# Shaping a minibinder for a mixed surface on gluconokinase

This site on bacterial gluconokinase poses a problem of mixed chemistry. Clustered aspartates, basic side chains and exposed loop backbone lie beside methionine, leucine and aromatic rings, so a binder has to cover greasy patches without stranding polar groups.

Target sequence: MSAQHIVIMGVSGSGKSTVGALLAPLLGIDYRDGDDMHPQENIDKMAQGIALNDKDRWPWLESIGSWLAQQPDGAIVGCSALKRSYRDLIRSHCNTVIFVHVHGDFDTLYQRMNNRPGHFMPPTLLQSQWDTLEALSADEVGRVFDILDPPEKIAQQAASWIREVAVS

Starting binder, with 73 residues and three helices: SEYERKLAAYEALKAEYRERFGDGADPLAASAEEDALLPPEEQELRQRMRRTLGRMMRELREMREELERLAAQ

Computed backbone of the complex, before any changes:
Amino acid sequence: MSAQHIVIMGVSGSGKSTVGALLAPLLGIDYRDGDDMHPQENIDKMAQGIALNDKDRWPWLESIGSWLAQQPDGAIVGCSALKRSYRDLIRSHCNTVIFVHVHGDFDTLYQRMNNRPGHFMPPTLLQSQWDTLEALSADEVGRVFDILDPPEKIAQQAASWIREVAVS
Amino acid sequence: SEYERKLAAYEALKAEYRERFGDGADPLAASAEEDALLPPEEQELRQRMRRTLGRMMRELREMREELERLAAQ
């Protein structure tokens, strides 16, 4: 694998976008927000105020995988990708994709989110995402990084790991 | 230009949405079941912000497609 196709995954509040923005220059590739890759049907539903359902999520995940596969020099996308089936779908469209999981335990995430000025995350919403999260399986190409480290250190460690994967 | 102004407004509102409801790729893809976990006032706010973001995304896509069509002439 020579191109670097990366998804940064994790629950809300884990710092995916911060790590992605720091990782991108270390690898010399772009970071893109997965929320910006919705198909037209999802955009139309959102414009009408209609919440997306699980059926709407599948074409969106396909768009992420397909777009990554079209990036010959590589790219990074931020996407929670909490379930194995979501990761499998992305991988079915980009078989070289690897996952960077920015992870914290529930109590760490909860305290950090509730201690930030102007932030709001009810415990029930965080619990729902936490209960949804399916950890990276041993057969998946991916690695977990702990939010106890600063995001700069996570990005540096991720870059080193990604370069090791690319050589092998 | 009009496109650049609308893009900046979209990015600012998206940043506010993420500040309020958490950073990550899925806040705009959140389901009705996840919305129901919020207090009613927060549900209404999220719904209004999602509607506005969706309209901006649609407008930006249409404007980008028009610019690309004109450039191909």
């Amino acid at each position: 694998m020579s191109a670097q196709h990366i998804v940064i995954m994790g629950v809300s509040g884990s710092g995916k976008s911060t790590v992605g923005a720091l990782l991108a220059p270390l690898l010399g590739i772009d970071y893109r927000d997965g929320d910006d890759m919705h198909p037209q049907e999802n955009i139309d539903k959102m414009a009408q105020g209609i919440a997306l359902n699980d059926k709407d999520r599948w074409p969106w995940l396909e768009s992420i995988g397909s777009w990554l596969a079209q990036q010959p020099d590589g790219a990074i996308v931020g996407c929670s990708a909490l379930k194995r089936s979501y990761r499998d779908l992305i991988r079915s469209h980009c078989n070289t994709v690897i996952f960077v999981h920015v992870h914290g335990d529930f109590d760490t995430l909860y305290q950090r989110m509730n201690n930030r000025p102007g932030h709001f995350m009810p415990p029930t919403l965080l619990q729902s995402q936490w209960d949804t999260l399916e950890a990276l399986s041993a057969d998946e190409v991916g690695r977990v990084f702990d939010i106890l480290d600063p995001p700069e250190k996570i990005a540096q460690q991720a870059a080193s790991w990604i370069r090791e994967v690319a050589v092998s | 230009s009009e496109y650049e102004r609308k893009l900046a407004a979209y990015e600012a509102l998206k940043a506010e949405y993420r500040e309020r409801f958490g950073d990550g790729a899925d806040p705009l893809a959140a389901s009705a079941e996840e919305d129901a976990l919020l207090p009613p006032e927060e549900q209404e706010l999220r719904q209004r912000m999602r509607r506005t973001l969706g309209r901006m995304m649609r407008e930006l896509r249409e404007m980008r497609e028009e610019l690309e069509r004109l450039a191909a002439q």

All structures and effects here come from computation, and none has been measured. Each step is compared with the baseline, the best design up to that point. Mutations are always in the binder, and the target's residues are labelled as such.

## Helix 1 and the loop after it

The first step is Y10W+A25W+R55L. Y10 hydrogen-bonds to target D36, A25 grazes target K16, D35 and S80, and R55 bonds to the backbone of target A47. The combination is predicted to diminish binding sharply. W25 packs against target S12, but the hydrogen bonds from 10 and 55 disappear, as does one from D26 to target S80. Trading polar partners for bulk probably suits this surface poorly.

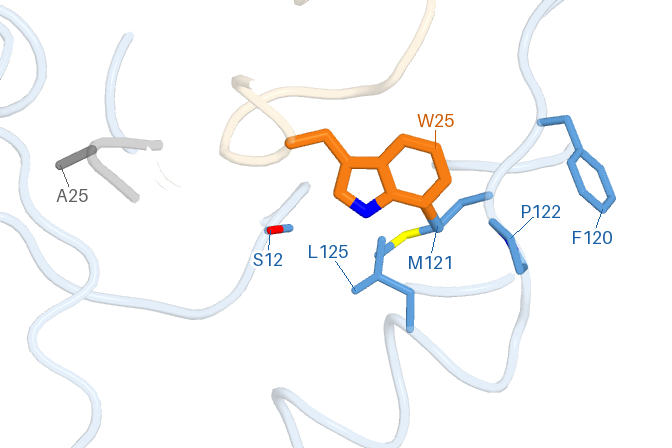
A25W near target S12, F120 and L125, with the old binder overlaid on the new pose (old side chain gray, new orange, target blue). Each close-up shows one of several predicted models, with close polar atoms joined by dashes; the text goes by what most predictions agree on, which may be fewer bonds.

Next comes L28R+A29Y. L28 rests on target D35 and M46, while A29 touches target W60 and bonds through its backbone to target R57. Predicted binding is essentially unchanged. The binder shifts, with R28 bonding to target T132 and Y29 to target Q129. Those gains may be offset by lost packing on target F120 and by R28 sitting near the positive target R57.

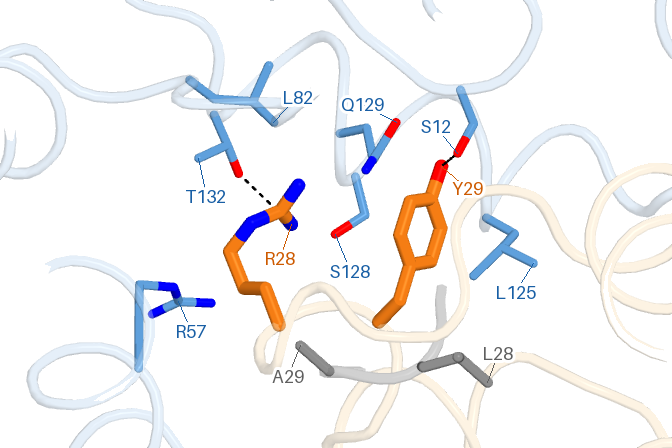
L28R+A29Y near target R57, Q129 and T132, with the old binder overlaid.

In E19Q+R20H+L38D, the old residues provide a backbone hydrogen bond to target H119 (E19), a faint touch on target F120 (R20) and packing on target P122 (L38). This set is predicted to diminish binding. Q19 adds a bond to the backbone of target P117 and H20 engages target F120, but D38 hardly reaches the proline. Replacing a hydrophobic contact with a charge is a plausible cost.

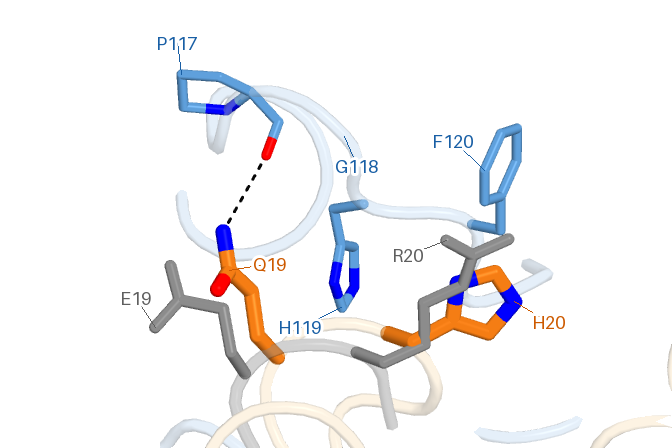
E19Q+R20H beside target P117, G118, H119 and F120.

R20H+A29I again replaces the arginine brushing target F120, now along with the alanine by target R57 and W60. The pair is predicted to boost binding and becomes the baseline. H20 packs on target F120 and bonds to the backbone there and at target G118. I29 nestles among target H38, L52, N53, R57 and W60, plausibly filling space that alanine leaves empty. R20H also appears in the previous step, so it cannot guarantee a gain.

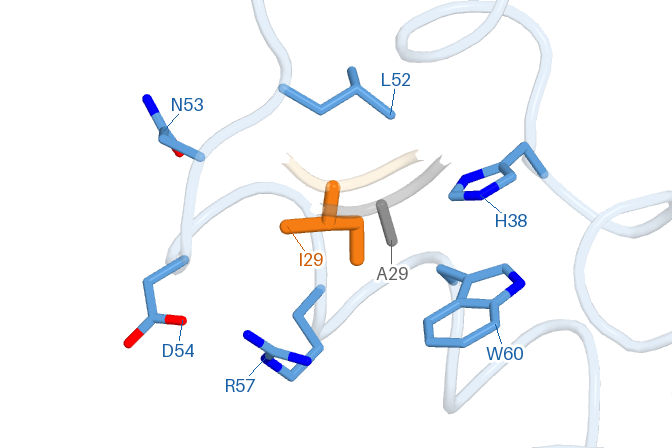
A29I among target H38, L52, N53, R57 and W60.

## The loop and helix 3

D26G+A32E+R55Q follows. D26 forms a salt bridge with target R57 and a hydrogen bond with target S80, A32 has no stable partner, and R55 lies on target A47. The modelled effect on binding is neutral. G26 gives up the aspartate's polar contacts and E32 finds no partner, but Q55 bonds to the backbone of target A47, which may help compensate.

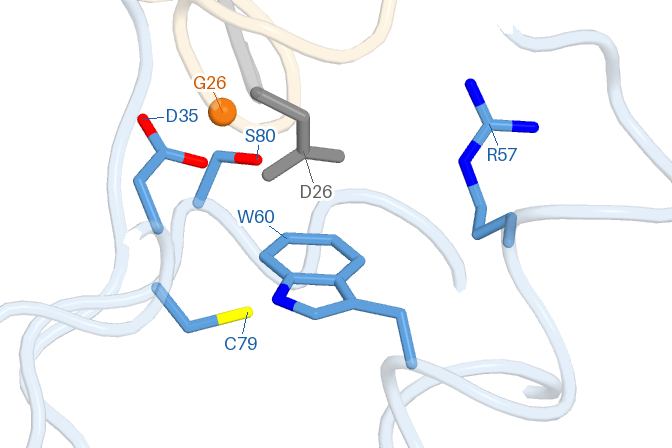
D26G near target D35, R57, W60 and S80.

L28F+I29A changes the leucine on target D35 and M46 and the isoleucine between target H38, L52 and W60. Together they are predicted to diminish binding. F28 extends to target H38, but A29 only skims its neighbors, and D26 loses its bond to target S80. This supports a role for bulk at 29, although L28F could share the blame.

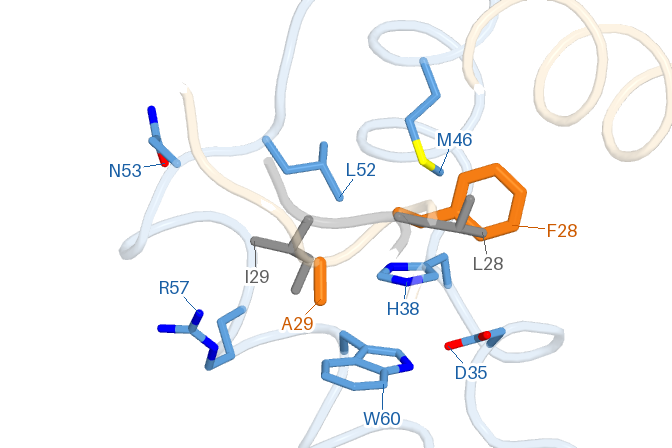
L28F+I29A near target H38, M46, L52 and W60.

With F21L+R61I, the step replaces a ring loosely touching target H119 through M121 and an arginine that hydrogen-bonds to target Q40 and the backbone of target H38. The swap is predicted to diminish binding. L21 remains loosely engaged, while I61 loses the arginine's bonds, the likelier cost since isoleucine has no side-chain donor.

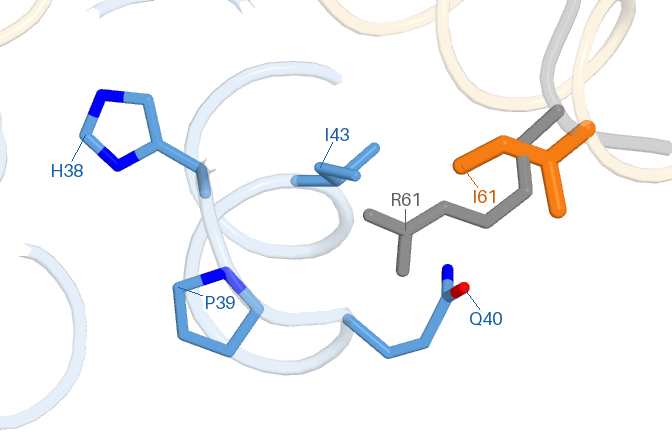
R61I beside target H38, P39, Q40 and I43.

Then comes L28Y+R46W+M57I. L28 lies on target D35 and M46, R46 just reaches target L125, and M57 covers target H38, I43 and M46. These mutations are predicted to diminish binding severely. Y28 keeps only target M46, W46 finds no lasting contact, and I57 meets target D36 and I43. Neighboring I29 and R61 lose contacts too. A rigid, branched side chain may fit this patch less well than flexible methionine.

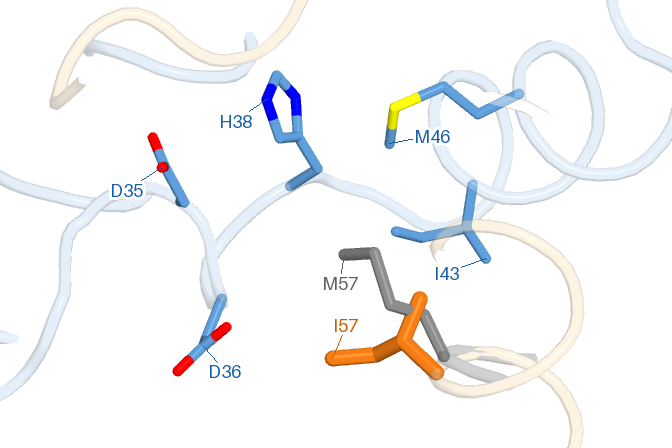
M57I near target D36, H38, I43 and M46.

## The loop's approach to target D35 and L52

Y10K+L28T+A30I alters the tyrosine bonded to target D36, the leucine on target D35 and M46, and an alanine paired backbone to backbone with target L52. It is predicted to diminish binding. K10 makes a salt bridge with target D36, and T28 keeps the leucine's partners. However, the backbone pairing moves from 30 to A32, and I29 loses much of its packing, suggesting that the loop is displaced.

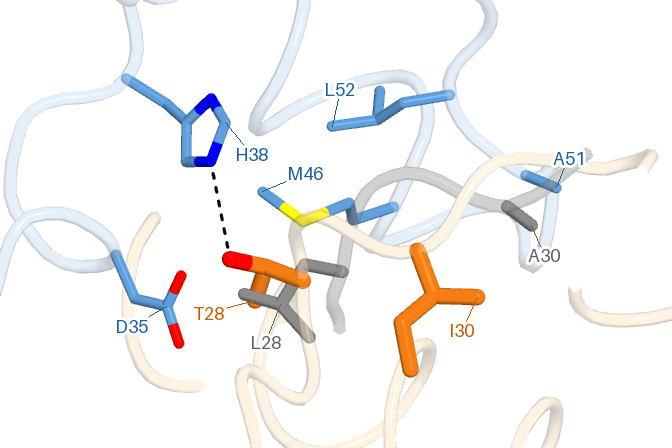
L28T+A30I near target D35, M46, A51 and L52.

P27L+L28I changes neighbors that both rest on target D35, with L28 also on target M46. Binding is predicted to hold about steady. L27 gains a backbone bond to target D35 while I28 makes only light contact, perhaps an even trade.

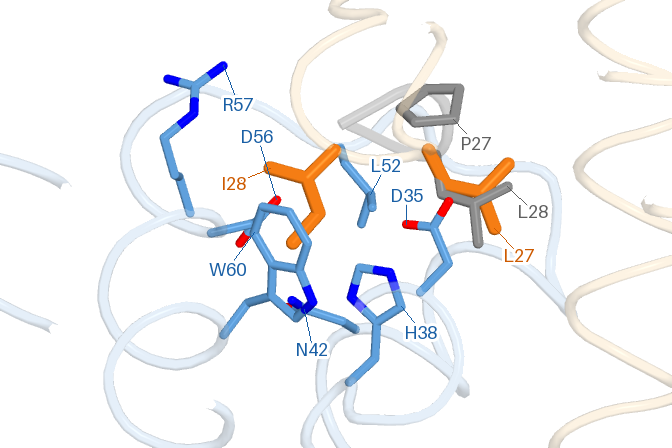
P27L+L28I near target D35, H38 and L52, with the old binder overlaid.

P27G+A32E+R55Q replaces the proline on target D35, the unengaged A32 and the arginine on target A47. This trio is predicted to boost binding and is carried forward as the baseline. G27 barely brushes target W60, but E32 pairs its backbone with target L52, Q55 bonds to the backbone of target A47, and D23 gains a salt bridge to target K16. The same A32E+R55Q is neutral alongside D26G, so the glycine's position appears to matter. Removing proline may let the loop settle differently.

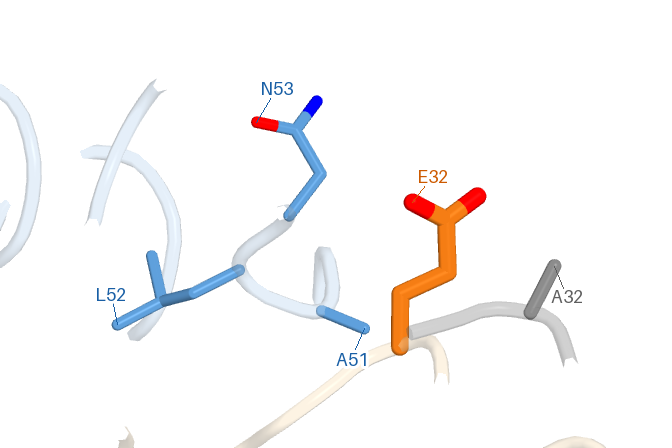
A32E beside target A51, L52 and N53, with the old binder overlaid.

## Around target K16 and H119

In K14R+F21Y+D23N, the outgoing K14 bridges to target D33 and D36, F21 packs on target L125, and D23 engages target S12 and K16. The changes are predicted to diminish binding. R14 preserves the lysine's salt bridges, but Y21 leaves target L125, neutral N23 loses the charge pair, and E32 lets go of target L52. The missing charge is a reasonable suspect.

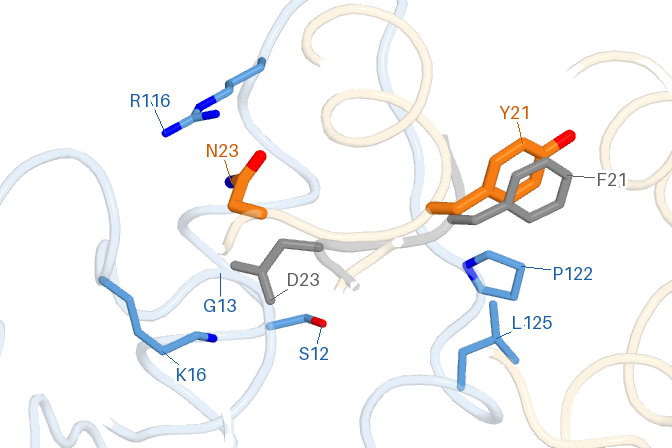
F21Y+D23N near target S12, K16, P122 and L125.

D23E+D26T+L28P changes that same aspartate by target K16, plus residues now barely reaching target S80 (D26) and H38 (L28). Little changes in predicted binding. E23 keeps the salt bridge, consistent with charge mattering more than length here. T26 touches target H38 and R57, and P28 rests on target D35.

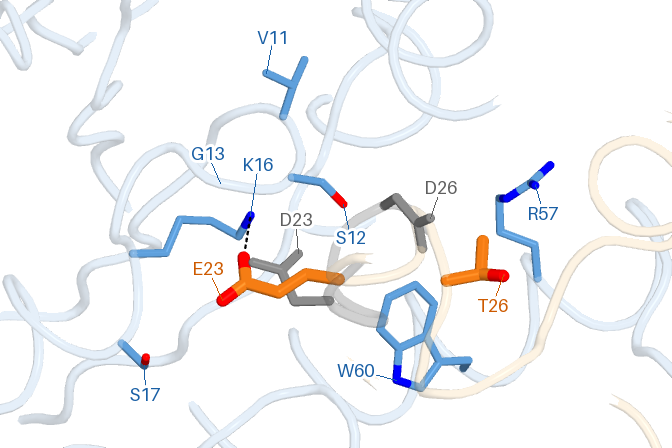
D23E+D26T near target S12, K16, R57 and W60.

A25L+D26G replaces an alanine whose backbone bonds to target S80 and the lightly engaged aspartate beside it. Modelled binding stays level. L25 packs on target Q129 and T132, possibly offsetting the loss of that backbone bond and of the bond from E34 to target Q129. G26 makes only glancing contacts.

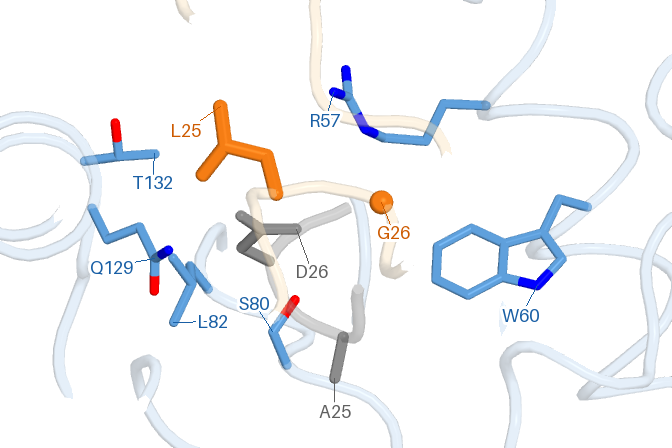
A25L+D26G near target W60, S80, Q129 and T132, with the old binder overlaid.

E19K+A30Y+R61Q involves the glutamate against target H119, the alanine near target A51 and L52, and the arginine bonded to target H38 and Q40. This step is predicted to diminish binding. K19 packs on target G118 and H119, and Y30 takes over the pairing with target L52 from E32. Q61 holds target Q40 but misses the backbone of target H38, perhaps for lack of reach.

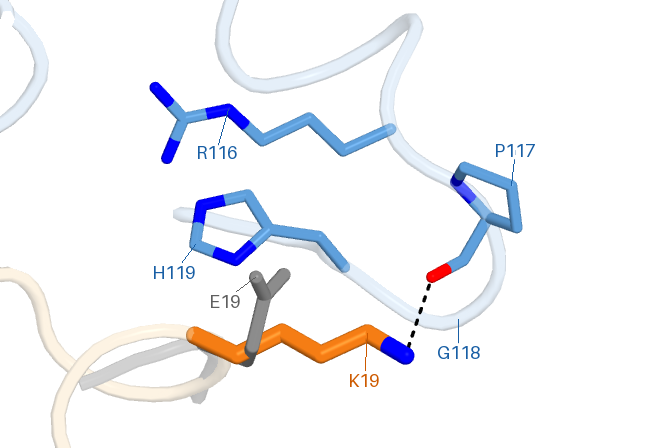
E19K beside target R116, G118 and H119.

## What this target wants

The best design carries R20H+P27G+A29I+A32E+R55Q. It is predicted to boost binding over the start, and its interface is modelled with confidence.

Its sequence: SEYERKLAAYEALKAEYREHFGDGADGLIASEEEDALLPPEEQELRQRMRRTLGQMMRELREMREELERLAAQ

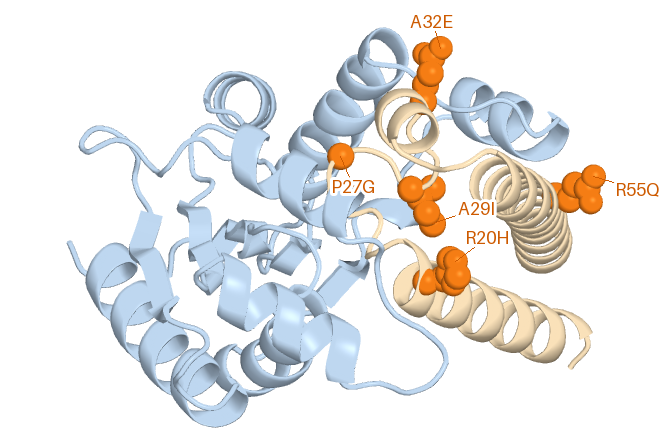
The final complex, with the target pale blue, the binder pale orange and the mutated side chains as orange spheres.

The predictions favor matched charges: K14 and R18 facing target D33, D35 and D36, R58 facing target D44, and an acid at 23 for target K16. They also favor hydrogen bonds from Y10 to target D36, Q55 to target A47, and the long R61 to target H38 and Q40.

Hydrophobic side chains cover the remaining patches, with F21, L37 and L38 around target P122 and L125, and M57 on target I43 and M46. I29 also ends up on target M46, in a loop that seems to benefit from glycine at 27 and backbone pairing with target L52. Positions 26 and 28 tolerate several replacements.

Since every step combines mutations, the warnings are inferences. The predictions argue against stripping the hydrogen bonds from 10 or 61, neutralizing 23, shrinking 29, enlarging 30, putting an acid at 38 or branching 57.